The target is polyhydroxyalkanoic acid synthase from Hyphomicrobium.

Target sequence: MAAPLIVSIPHTLSREEAVRRLREGMHNLPQSNLVAVDPQPWSGDRMAFTVRALGQSVPGSLEVLDQAVRIEVMLPGLLQKLWEPLKTVLLGRTKALLEKK

Starting minibinder sequence: SEKRRQEKKNLLAAFRIIFKLAFSDMKTEDEKNKLFLKKKDMYRRVYKDIMEEFGVSEDKIKELIDKYNKITTFEDAKEFHDDFIEFLNKRL

All structures and outcomes here are computer predictions, with nothing measured in a lab.

## Mutant 1: Lys20→His

Binder Lys20, in helix 1, only grazes target Leu34. Would Lys20→His help or hurt the predicted interaction?

Result: It helps, and this mutant becomes the incumbent. His20 makes no steady contact with the target, so the contacts do not explain the gain.

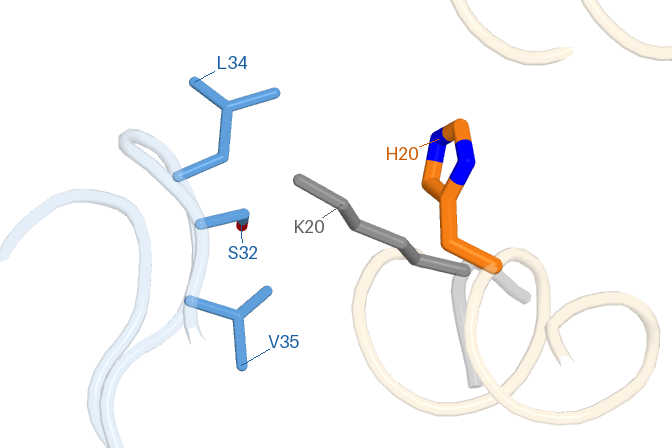
Lys20→His, with the old side chain gray, the new one orange, and target Ser32, Leu34 and Val35 blue. In every panel, a dashed line is a polar contact in that particular model; the text counts only contacts that most of the models share.

## Mutant 2: Ser24→Pro

Binder Ser24, in helix 1, hydrogen-bonds to target Arg93. Does Ser24→Pro weaken predicted binding?

Result: Yes, it does. The binder can no longer be placed reliably on the target. Proline lacks serine's hydroxyl and may also distort the helix.

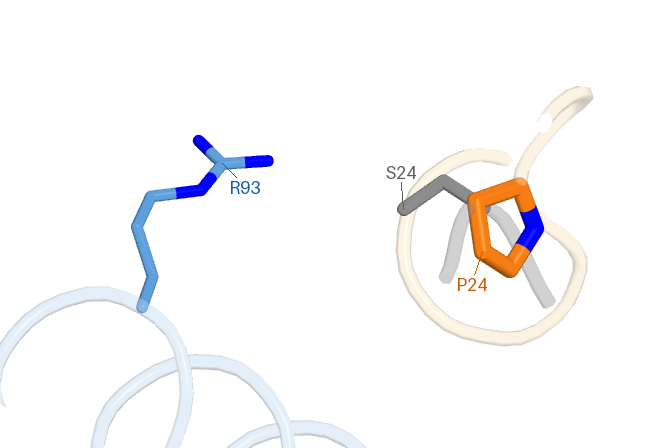
Ser24→Pro, with target Arg93.

## Mutant 3: Lys9→Glu

Binder Lys9, in helix 1, brushes target Gln56. Could Lys9→Glu cost the binder some of its grip?

Result: No, the modelled grip stays about the same, and the incumbent stands. Glu9 also just brushes Gln56, probably too lightly for the charge to matter.

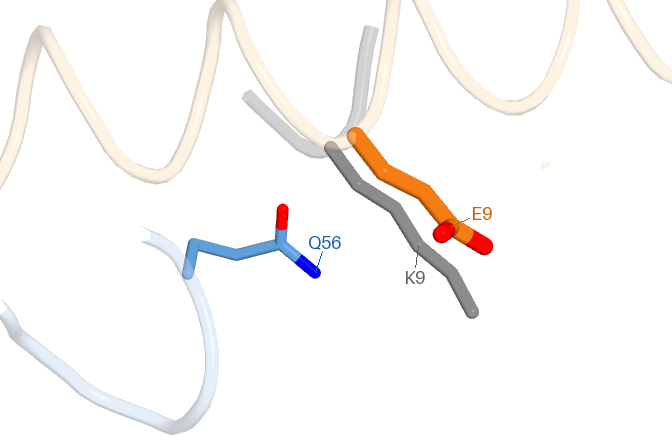
Lys9→Glu, with target Gln56.

## Mutant 4: Tyr43→Arg

Binder Tyr43, in helix 2, rests against target Leu82. Would Tyr43→Arg make the binder better?

Result: Probably not; it looks worse, and its predicted placement is uncertain. A charged side chain is likely a poor substitute for an aromatic ring against leucine.

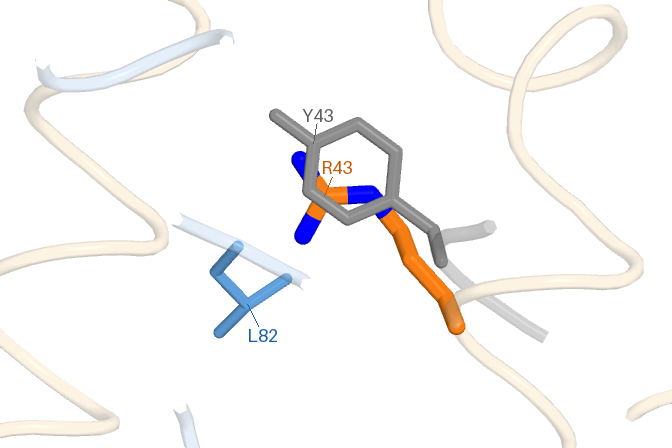
Tyr43→Arg, with target Leu82.

## Mutant 5: Ser24→Glu

The incumbent's Ser24 hydrogen-bonds to target Arg93. If Ser24→Glu were the only difference, would binding remain the same?

Result: Yes, it is predicted to stay about the same, and serine is kept. Glu24 forms a salt bridge with Arg93, apparently trading one useful polar contact for another.

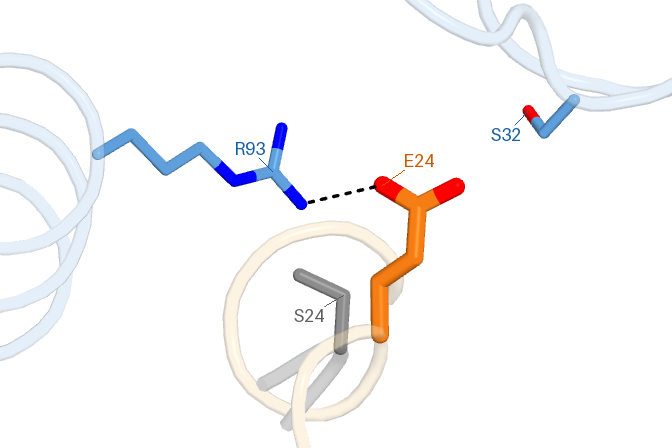
Ser24→Glu, with target Ser32 and Arg93.

## Mutant 6: Arg16→Ile

Binder Arg16, in helix 1, lies against target Leu34 and Leu54. Would Arg16→Ile help or hurt the modelled interaction?

Result: It helps greatly, and Ile16 joins His20 in the incumbent. Ile16 contacts target Ala53 and Leu54, while binder Leu12, Ala13 and Ile18 gain contacts with target Leu54, Ala53 and Leu79, respectively. A compact, uncharged side chain probably lets the helix settle against this nonpolar surface.

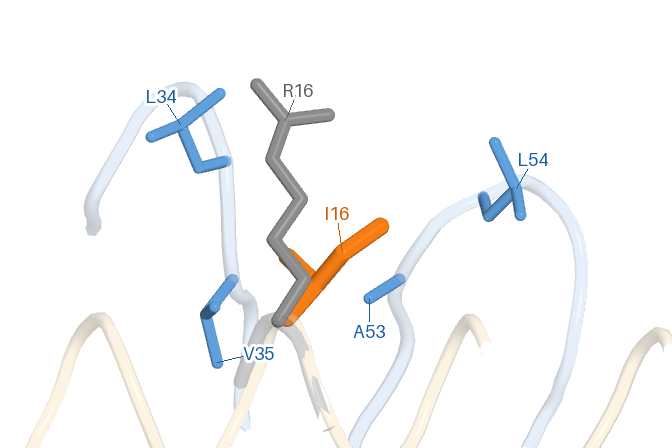
Arg16→Ile, with target Leu34, Val35, Ala53 and Leu54.

## Mutant 7: Glu53→Lys

Binder Glu53, in helix 2, leans on target Leu78. Does Glu53→Lys make this a weaker binder?

Result: Yes, it is predicted to be weaker. Lys53 still touches Leu78, so the contacts leave the loss unexplained. The added positive charge may be unwelcome in the region of target Lys81.

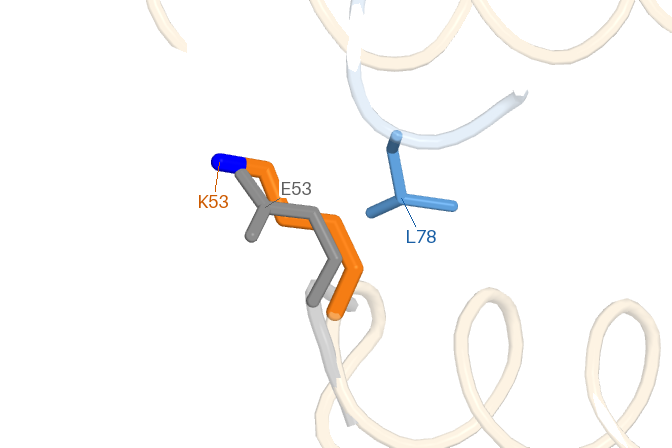
Glu53→Lys, with target Leu78.

## Mutant 8: Lys9→Glu

In the current incumbent, Lys9 sits against target Gln56. Could Lys9→Glu now loosen the grip?

Result: No, the computed grip is about the same, and lysine stays. Glu9 has no steady target contact, and the binder shifts. Its Glu7 reaches target Leu78, its Leu11 moves from target Pro76 and Leu79 to Lys81 and Leu82, and its Gln6 loses a hydrogen bond to target Gln56. Gains and losses may cancel.

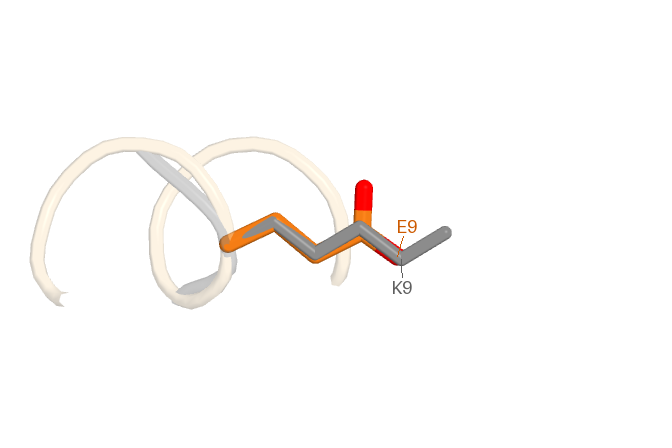
Lys9→Glu, with the old binder laid onto the new pose and no target residue close enough to draw.

## Mutant 9: Ile18→Leu

Binder Ile18, in helix 1, nestles among target Leu75, Leu79, Leu82 and Leu86. Would Ile18→Leu improve the binder?

Result: Probably not; the prediction is worse. Leu18 meets the same leucines, but binder His20 loses a contact it has by now acquired with target Val35. Different side-chain branching may subtly change how the helix sits.

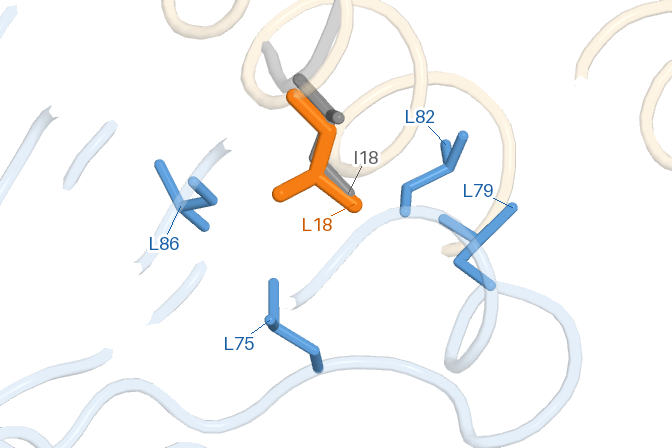
Ile18→Leu, with target Leu75, Leu79, Leu82 and Leu86.

## Mutant 10: Ala22→Met

Binder Ala22, in helix 1, has no consistent partner on the target. With Ala22→Met as the only change, would binding remain the same?

Result: No, predicted binding increases greatly, and Met22 is carried forward. It reaches target Pro85, so its long, flexible side chain probably fills space that alanine leaves empty.

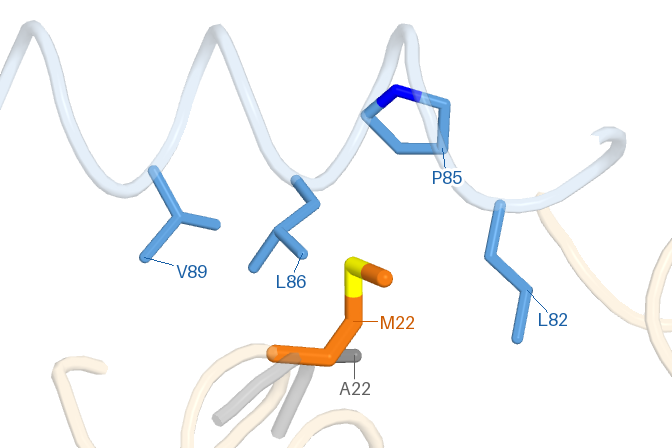
Ala22→Met, with target Leu82, Pro85, Leu86 and Val89.

## Mutant 11: Ala13→Glu

Binder Ala13, in helix 1, touches target Ala53 and Gln56. Would Ala13→Glu help or hurt the predicted interaction?

Result: It hurts badly. Glu13 keeps only Gln56. Binder Ile16 and Ile17 pick up Gln56, and Ile17 also meets target Arg52, but binder Gln6 and Lys9 lose Gln56, and binder Leu12 loses target Leu54. The site seems too tight for a larger, charged residue.

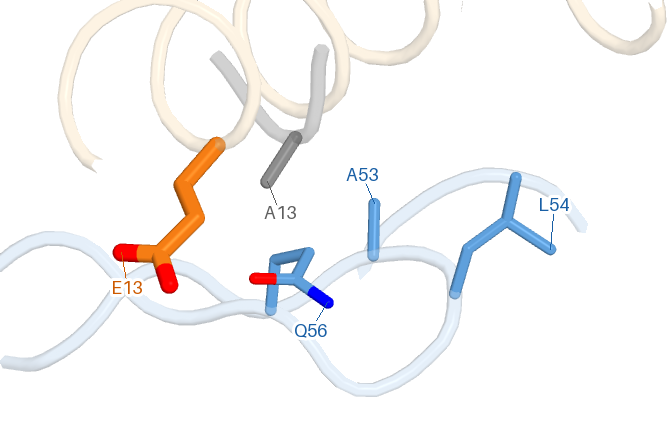
Ala13→Glu, with target Ala53, Leu54 and Gln56.

## Mutant 12: Lys39→Glu

Binder Lys39, in helix 2, makes glancing contact with target Pro85. Does Lys39→Glu weaken binding?

Result: Yes, modelled binding is weaker. Glu39 grazes target Thr88 and the binder shifts, gaining contacts through its Glu7 and Leu11 but losing others with target Gln56 and Pro76. A similar shift is harmless in mutant 8, so the cause is unclear.

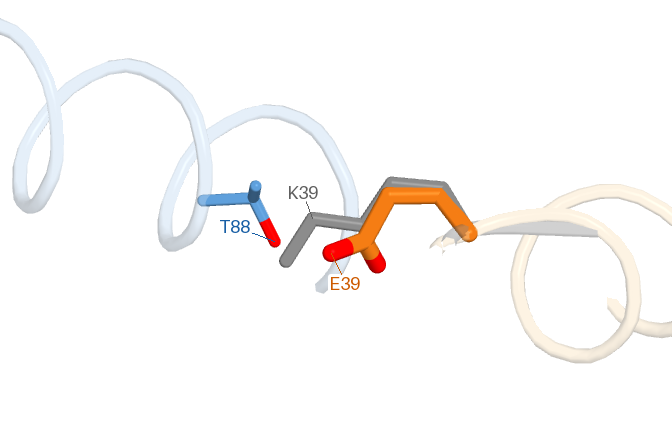
Lys39→Glu, with target Thr88 and the old binder laid onto the new pose.

## Mutant 13: Met22→Trp

Binder Met22 rests on target Pro85. Could Met22→Trp cost the binder some grip?

Result: Yes, the predicted grip loosens sharply. Trp22 still meets Pro85, but binder Asn89, in helix 4, loses target Leu54. The rigid rings may be too bulky for a space that suits methionine.

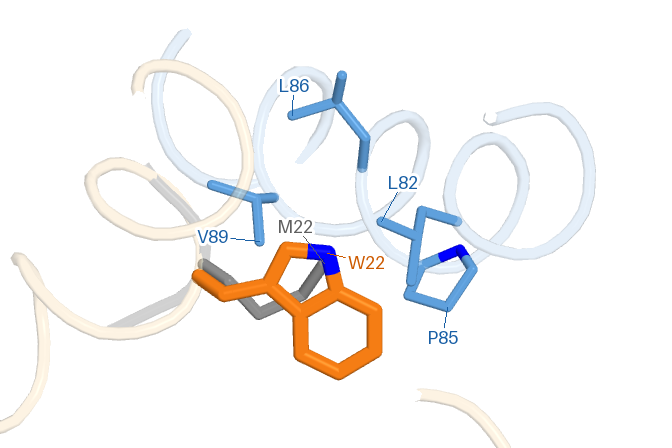
Met22→Trp, with target Leu82, Pro85, Leu86 and Val89.

## Mutant 14: Phe15→Asp

Binder Phe15, in helix 1, presses against target Leu79 and Leu82. Would Phe15→Asp make the binder better?

Result: Probably not; it looks far worse, and no dependable bound arrangement is predicted. Aspartate likely removes important hydrophobic packing and puts a charge where leucines cannot stabilize it.

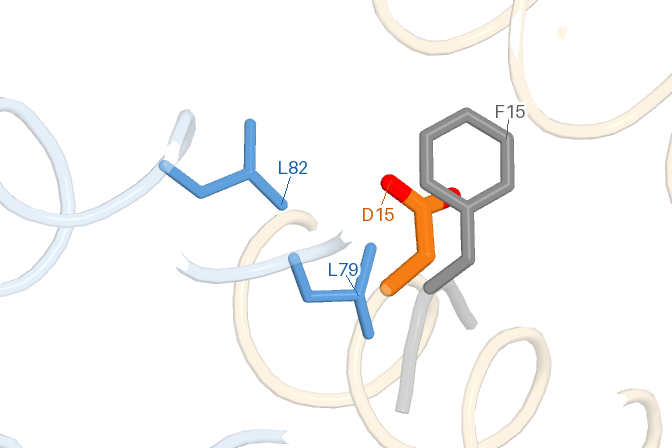
Phe15→Asp, with target Leu79 and Leu82.

## Mutant 15: His20→Tyr

Binder His20 now lies against target Val35. If His20→Tyr were the only change, would binding remain the same?

Result: Yes, computed binding is about the same, and histidine stays. Tyr20 keeps Val35 and adds target Ser32, suggesting that either ring fits and the extra contact is worth little.

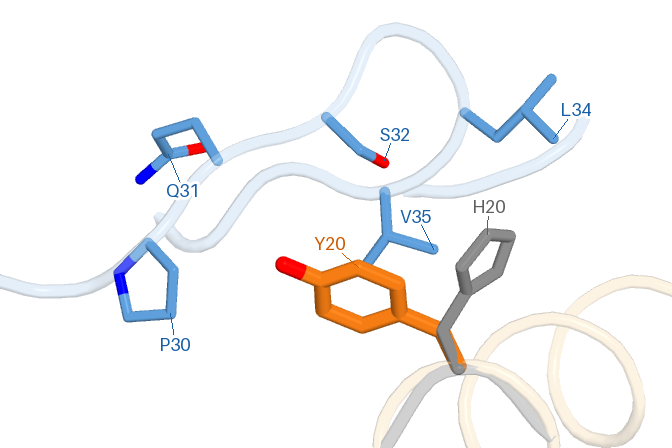
His20→Tyr, with target Pro30, Gln31, Ser32, Leu34 and Val35.

## Mutant 16: Ile16→Trp

Binder Ile16 contacts target Ala53 and Leu54. Would Ile16→Trp help or hurt the predicted interaction?

Result: It hurts. Trp16 keeps both partners and adds target Leu34 and Val35, and other contacts form elsewhere. However, binder Leu12, Ala13 and Ile17 lose target Leu54, Ala53 and Val35, respectively. The bulky replacement may disturb its neighbours' fit.

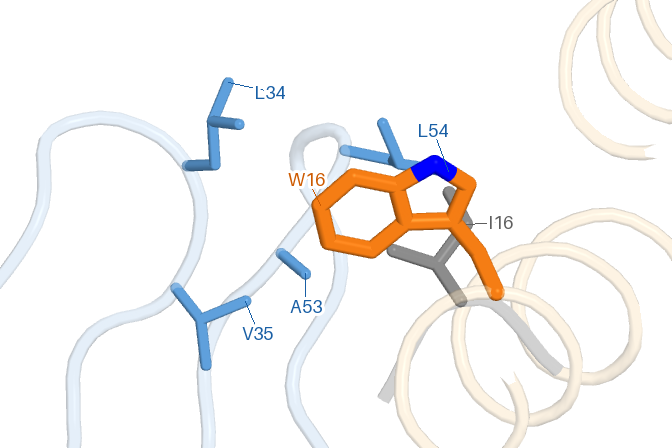
Ile16→Trp, with target Leu34, Val35, Ala53 and Leu54.

## What the predictions favor

The best design is mutant 10, which carries Lys20→His, Arg16→Ile and Ala22→Met. Its interface is confidently modelled, and it is predicted to bind far better than the start.

Final sequence: SEKRRQEKKNLLAAFIIIFHLMFSDMKTEDEKNKLFLKKKDMYRRVYKDIMEEFGVSEDKIKELIDKYNKITTFEDAKEFHDDFIEFLNKRL

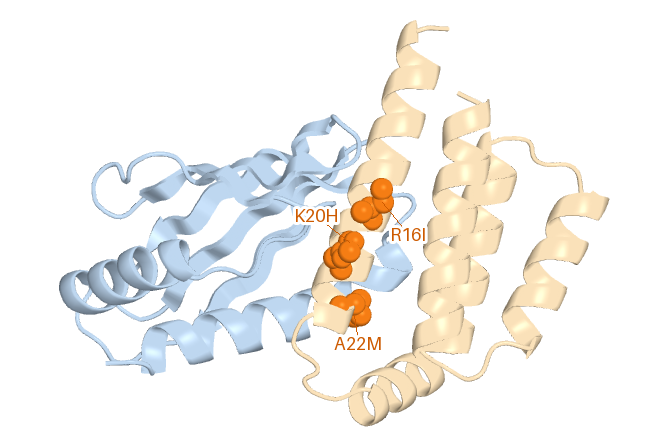
The final complex, with the target pale blue, the binder pale orange and the replaced side chains as orange spheres.

The predictions favor a hydrophobic face on helix 1, supported by helix 2. Binder Phe15, Ile18 and Tyr43 cover the target's leucine-rich patch around Leu82, with isoleucine preferred over leucine at 18. Flexible methionine at binder position 22 suits target Pro85. Around target Ala53 and Leu54, the binder does best with small alanine at 13 and compact, nonpolar isoleucine at 16.

Polar contacts flank this core: binder Asp25 and Asp49 form salt bridges with target Arg93 and Lys81, respectively, though neither is tested by replacement. The binder accepts serine or glutamate at 24, histidine or tyrosine at 20, and either charge at 9.

In the binder, the predictions argue against charged residues at 13, 15, 16 and 43, tryptophan at 16 and 22, proline at 24, and charge reversals at 39 and 53. Across the core, they favor nonpolar side chains sized to fit.